Engineer: The target is the FIMAH domain-containing protein from Acrocarpospora corrugata.

Target sequence: MQTVQTVKFSLWTSTDEISALIDRFKAERKLTPAAAVKLQVRSARVMVSEDKGRERDKKKIVKKLERFVEAVNDPKIVSDAQIKATLLRDANALIVENGGTPEN

Starting nanobody, numbered sequentially along the chain: EVQLVESGGGLVQAGGSLRLSCAASGRTSSILNMGWFRQAPGKERTFVARISWRSGRTYYADSVKGRFTISRDNAKNTVYLQMNSLKPEDTAIYYCAARDYSSTSRIPQYWGQGTQVTVSS

In silico complex, binder last:
């Protein structure tokens, strides 16, 4: 028995939604401007690779998402637990979508 | 909380067009994205299209690219799905869906009641 029926989900998030979340958390003063910049630089690097749209870029996308996750896990950047959980869930969903394995 | 109300469904011949609307009310300032799923009888609910609320960037399922266009009117808190070149396999209940910034799910948190689209040969 080689087949387990896999429910196909289209991803209901993207790096664009992650970028909007970061801006919202900055506006709510739950991220400092410096922290928001550090996160946005990393999300922008993911977006550059996503815009190429090539299958061979998926490993790059995963690596860049892992760099984003590292920043989210840094308590000097993200100290609020709920913000951390929100950003990690979206980033990990994107890692899975691109064939990676989430760490957290 | 956000409430979503769809309209615009109906019966149309293959090759025809329909425009669906979804009006959002409630805490609409918290919306991150809105979009559409569809469910044919006996099938799973599947993604059709979504639009990012702030940027307006759009995303489509492969099966509808080039035929469907999602758009928004932020002043009315409404999204539209323009469906052109309709095929019988587009027959389904179409559900509006939305996610707000407090949601951490891959699946949208808010759903409308659905509107039936039937495409006849």
């Amino acid at each position: 028995m080689q087949t387990v029926q896999t429910v196909k989900f289209s991803l209901w998030t993207s790096t664009d939604e992650i970028s909007a979340l970061i801006d919202r958390f900055k506006a709510e003063r739950k991220l400092t401007p410096a922290a928001a910049v550090k996160l946005q630089v990393r999300s922008a690097r993911v977006m550059v690779s996503e815009d190429k749209g090539r299958e061979r870029d998926k490993k790059k996308i995963v690596k860049k998402l892992e760099r984003f996750v590292e920043a989210v896990n840094d308590p000097k950047i993200v100290s609020d637990a709920q913000i951390k959980a929100t950003l990690l869930r979206d980033a990990n969903a994107l890692i899975v979508e691109n064939g990676g394995t989430p760490e957290n | 909380e956000v409430q979503l109300v769809e309209s615009g469904g109906g019966l149309v011949q293959a090759g025809g067009s329909l425009r669906l609307s979804c009006a959002a009310s409630g805490r609409t300032s918290s919306i991150l994205n809105m979009g559409w799923f569809r469910q044919a009888p006996g099938k799973e609910r599947t993604f059709v299209a979504r639009i990012s609320w702030r940027s307006g960037r759009t995303y489509y399922a492969d099966s509808v690219k080039g035929r469907f266009t999602i758009s928004r009117d932020n002043a009315k808190n409404t999204v539209y799905l323009q469906m052109n070149s309709l095929k019988p396999e587009d027959t389904a209940i179409y559900y509006c869906a939305a996610r707000d910034y407090s949601s951490t799910s891959r699946i949208p948190q808010y759903w409308g009641q659905g509107t039936q689209v039937t495409v006849s040969s």

Analyst: Every structure and binding effect here is a model's prediction, presumably a reasonable guess, but never a measurement.

Engineer: What happens with L32->D in CDR1 and R99->K in CDR3?

Analyst: Computed binding goes down sharply, and the model cannot place the variant reliably. Binder L32 lies against target L21, a greasy neighbor ill suited to aspartate. Binder R99 touches target W12, hydrogen-bonds to T13 and pairs with D90, which lysine may not manage all at once. Either change could be responsible.

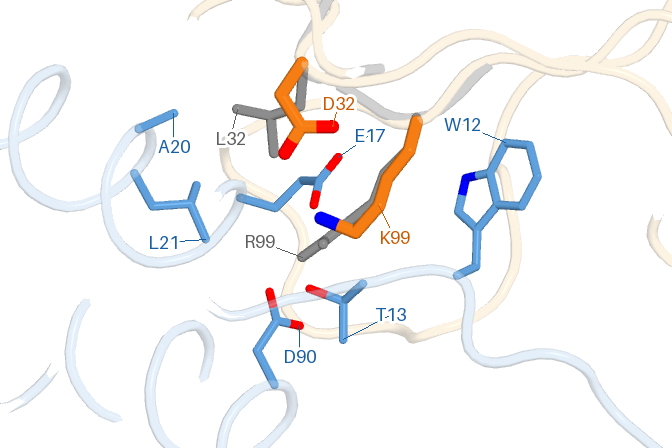
L32->D and R99->K laid onto the earlier pose near target W12, L21 and D90, with old side chains gray, new ones orange and target residues blue. These views use one predicted model apiece and draw its polar contacts as dashes; a bond that most other predictions lack is treated as absent in the text.

Engineer: And G35->Y in CDR1?

Analyst: It scores far below the baseline, with no dependable pose. Binder G35 only grazes target W12, but several binder side chains surround that tryptophan, so an added ring probably crowds its pocket.

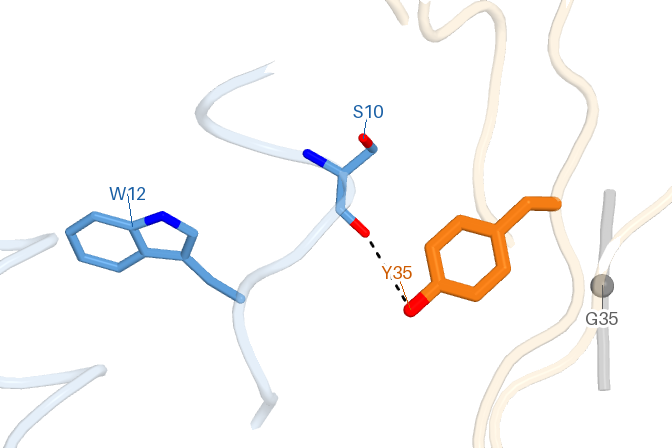
G35->Y with target S10 and W12.

Engineer: How about M34->L in CDR1 with R50->P in CDR2?

Analyst: The pair is predicted to bind worse, and its placement is uncertain. Binder M34 hardly meets the target, whereas R50 hydrogen-bonds to the backbone of target L11 and T13, rests on W12 and pairs with E17. Proline cannot supply those polar bonds, making it the likelier cause.

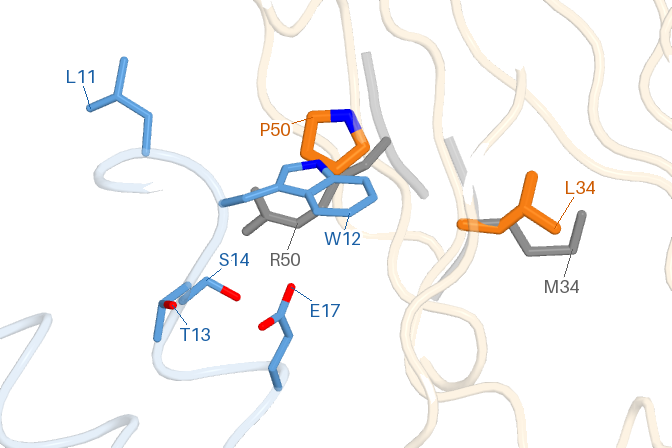
M34->L and R50->P, with target L11, W12, T13 and E17.

Engineer: What does Y101->R do in CDR3?

Analyst: Predicted binding is weaker, with no clear docking position. Binder Y101 lies against target R24 and E28 and hydrogen-bonds to the latter. Arginine could pair with the glutamate, but may be repelled by target R24.

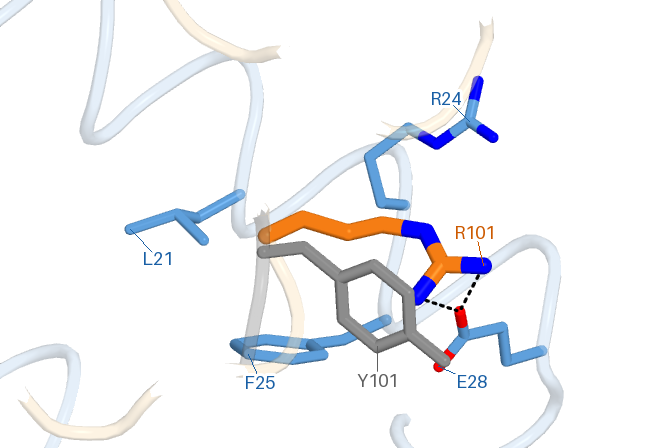
Y101->R with target R24 and E28.

Engineer: And Y101->K with R106->K, both in CDR3?

Analyst: This variant is expected to be a much weaker binder, and its pose is unresolved. Again a positive charge replaces the ring beside target R24. Binder R106, which touches target A93, changes too, so the causes cannot be separated.

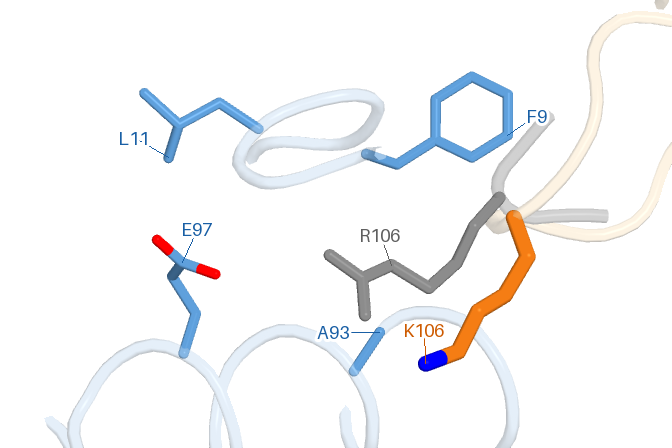
R106->K with target F9 and A93.

Engineer: What about R99->K with T104->I, also in CDR3?

Analyst: Computed binding goes down, leaving no trustworthy pose. Binder T104 touches target T86 and hydrogen-bonds to R89, and isoleucine has no hydroxyl to offer. Lysine may also disturb binder R99's links to target T13 and D90, though it is never tested alone.

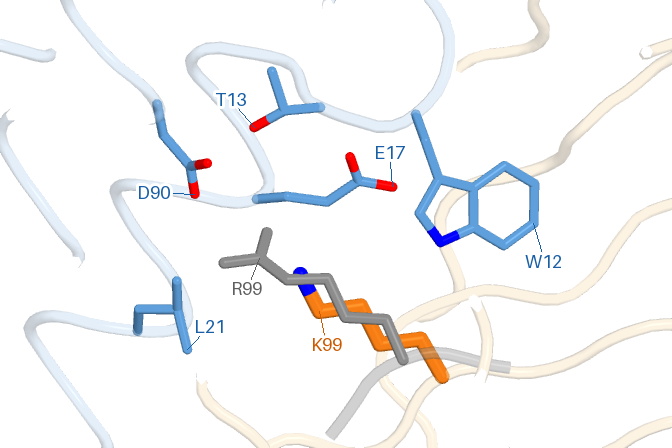
R99->K with target W12, T13 and D90.

Engineer: How does S52->G in CDR2 fare?

Analyst: It scores below the baseline and is not docked with confidence. Binder S52 hydrogen-bonds to target D16 and E17, and glycine removes the hydroxyl that suits those acids.

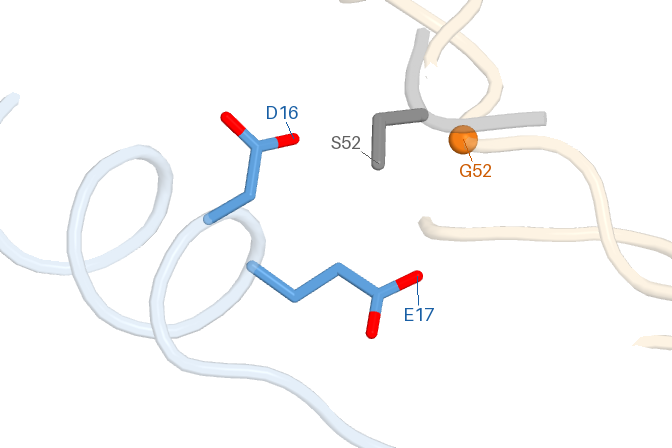
S52->G with target D16 and E17.

Engineer: And S52->K?

Analyst: Predicted binding is much weaker, again without a settled pose. Lysine complements the target's acids in charge, but is probably too long. Together with glycine, it suggests that this spot needs a small hydrogen-bond donor.

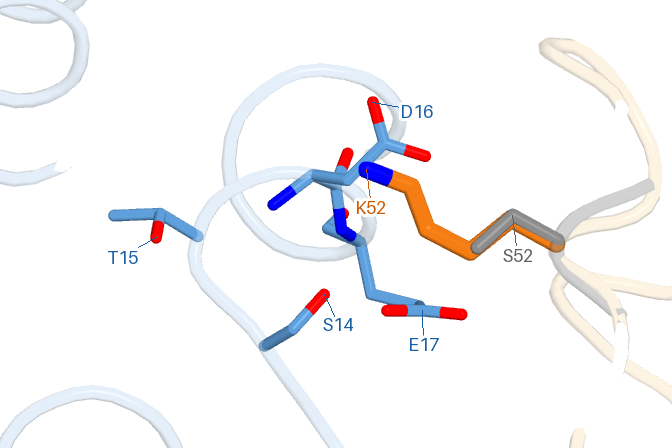
S52->K laid onto the earlier pose, with target D16 and E17.

Engineer: What comes of R50->T with S55->D in CDR2?

Analyst: Computed binding falls steeply, and the arrangement is uncertain. Threonine is uncharged and likely too short to replace binder R50 at target E17. Binder S55 hydrogen-bonds to target D16, so aspartate would set acid against acid. Both may contribute.

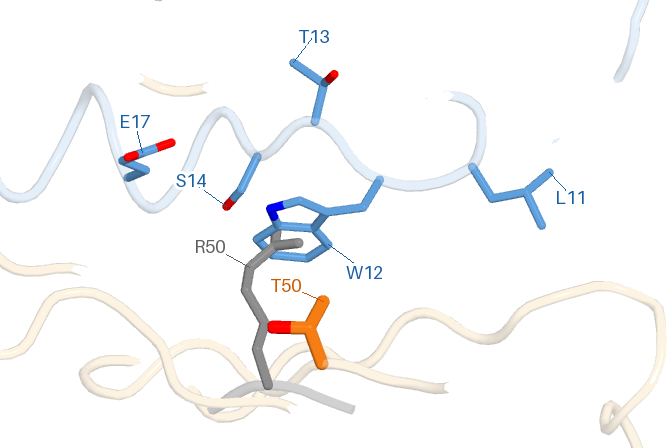
R50->T with target L11, T13 and E17.

Engineer: What about L32->Y in CDR1?

Analyst: It is predicted to bind worse, with no reliable placement. Tyrosine is bulkier and more polar than leucine, so the spot against target L21 may prefer a modest nonpolar side chain.

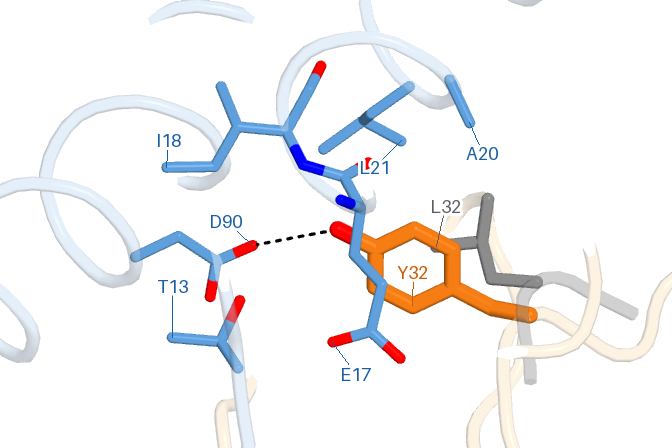
L32->Y with target E17 and L21.

Engineer: And Y59->W in CDR2?

Analyst: Computed binding goes up, so this becomes the baseline. Tryptophan gives up tyrosine's hydrogen bond to target S14 but still rests against it. Binder F47 now reaches target L11, binder P108 meets target F9, and binder R57 pairs with target E50, while binder R99 loses its bond to target T13. The broader ring may help the surfaces settle together.

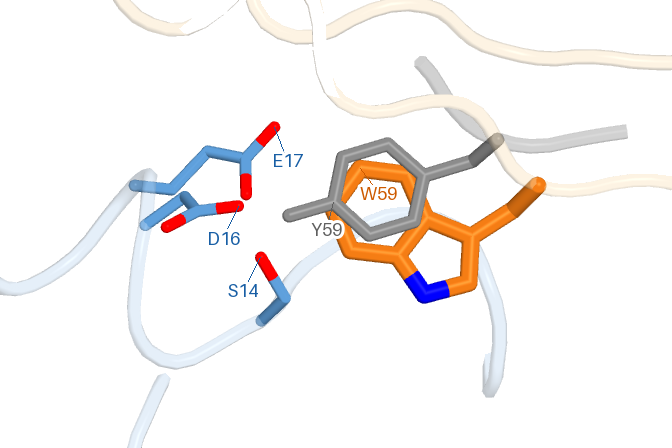
Y59->W with target S14, D16 and E17.

Engineer: What does R57->S do in CDR2?

Analyst: It scores far below the new baseline, and the model finds no convincing pose. Binder R57 forms salt bridges with target D16 and E50. Serine lacks both the charge and the reach, which likely explains the drop.

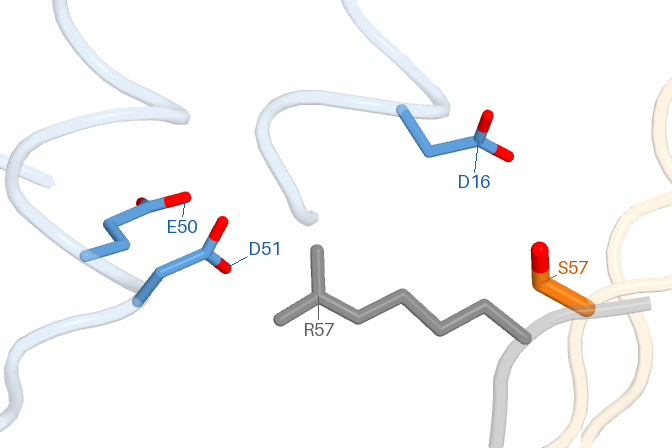
R57->S with target D16, E50 and D51.

Engineer: How about R50->K in CDR2 with S103->R in CDR3?

Analyst: The variant is expected to be a weaker binder. Lysine keeps contact with target W12 and the T13 backbone, but loses the L11 backbone bond and the E17 salt bridge. Binder S103 only brushes target T86, and arginine there finds no lasting partner. Neither change is isolated, but position 50 seems to need arginine's branched, multi-donor tip as well as its charge.

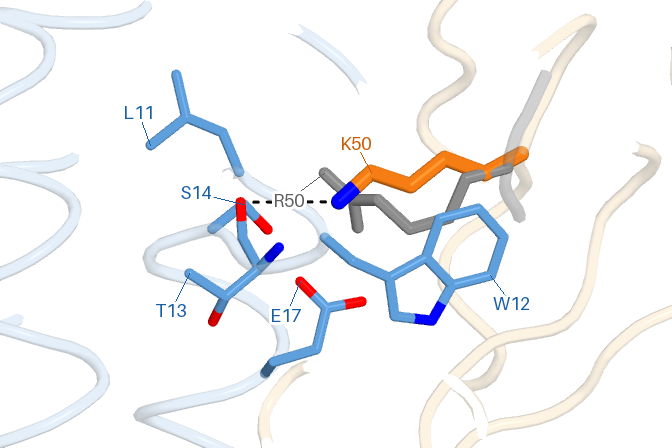
R50->K with target L11, W12, T13 and E17.

Engineer: And R106->P in CDR3?

Analyst: Predicted binding is much stronger, and the change joins Y59->W in the baseline. Arginine touches only target A93, whereas proline nestles against F9, T13, R89 and D90. Its compact ring probably fills that hollow and may stiffen the loop, outweighing the contacts that binder F37 and P108 lose with target F9.

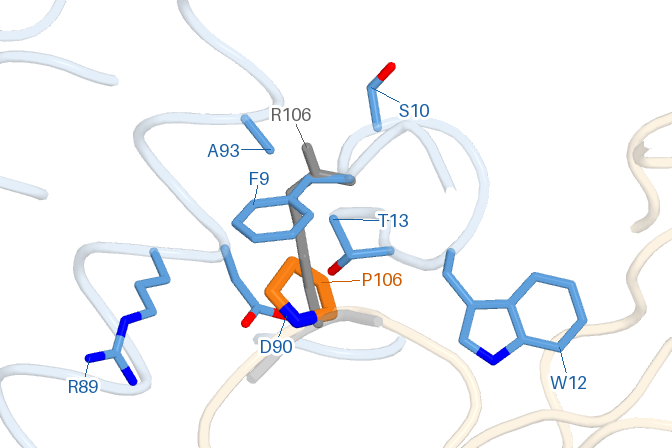
R106->P with target F9, T13, R89, D90 and A93.

Engineer: What about P108->E in the same loop?

Analyst: It is predicted to bind far worse. Binder P108 sits against target V7 and W12, while glutamate makes no steady contact. The pose shifts: binder R45 picks up target V7 and binder R99 regains target T13, but binder N33 loses its hydrogen bond to target W12, and binder F47 its packing there. A flexible, charged side chain apparently suits this nonpolar patch poorly.

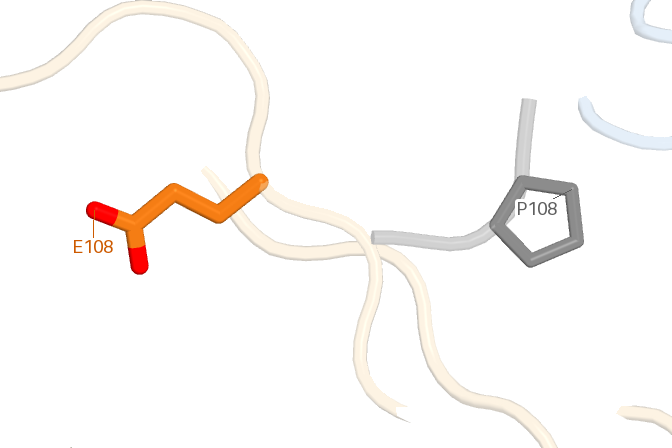
P108->E, with the old binder laid onto the new pose.

Engineer: And S30->N in CDR1 with S102->Y in CDR3?

Analyst: The pair scores above the baseline and is kept. Binder S30 barely reaches target R24, but asparagine hydrogen-bonds to it. Binder S102 has no steady partner, while tyrosine hydrogen-bonds to target R24 and E28 and lies against E28. Binder T104 loses a backbone bond to target R89. Longer polar side chains plausibly close a gap here, though neither earns the credit alone.

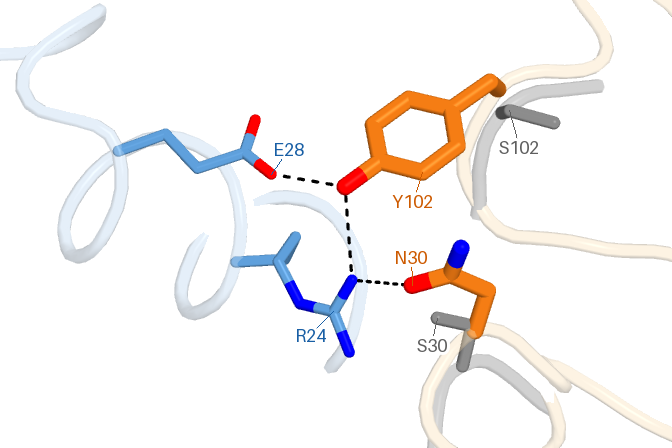
S30->N and S102->Y with target R24 and E28.

Engineer: Which design comes out best overall?

Analyst: The one carrying S30->N, Y59->W, S102->Y and R106->P. It is predicted to bind far better than the start, with a confidently modelled interface.

Its sequence: EVQLVESGGGLVQAGGSLRLSCAASGRTSNILNMGWFRQAPGKERTFVARISWRSGRTWYADSVKGRFTISRDNAKNTVYLQMNSLKPEDTAIYYCAARDYYSTSPIPQYWGQGTQVTVSS

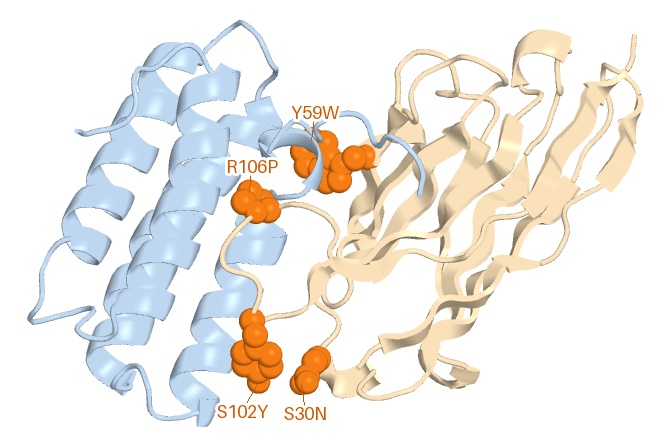
The whole final complex, with the target pale blue, the binder pale orange and side chains that differ from the start as orange spheres.

Engineer: So what does this target want from a binder?

Analyst: The predictions favor enclosing target W12 with binder N33, F37, F47, R50, A97, R99 and P108, while G35 leaves room. Target D16 and E17 suit arginines at binder 50 and 57 and small hydroxyls at 52 and 55. Elsewhere on the binder, they favor leucine at 32 against target L21, tryptophan at 59 over target S14, and proline at 106 beside target F9. Around target R24 and E28, they favor tyrosines at binder 101 and 102 and asparagine at 30, the last two supported only as a pair.

They disfavor bulk at binder 32, 35 and 52, positive charge at 101, glutamate at 108, and removing the arginines that face the target's acids. Even lysine appears to be a doubtful substitute for those.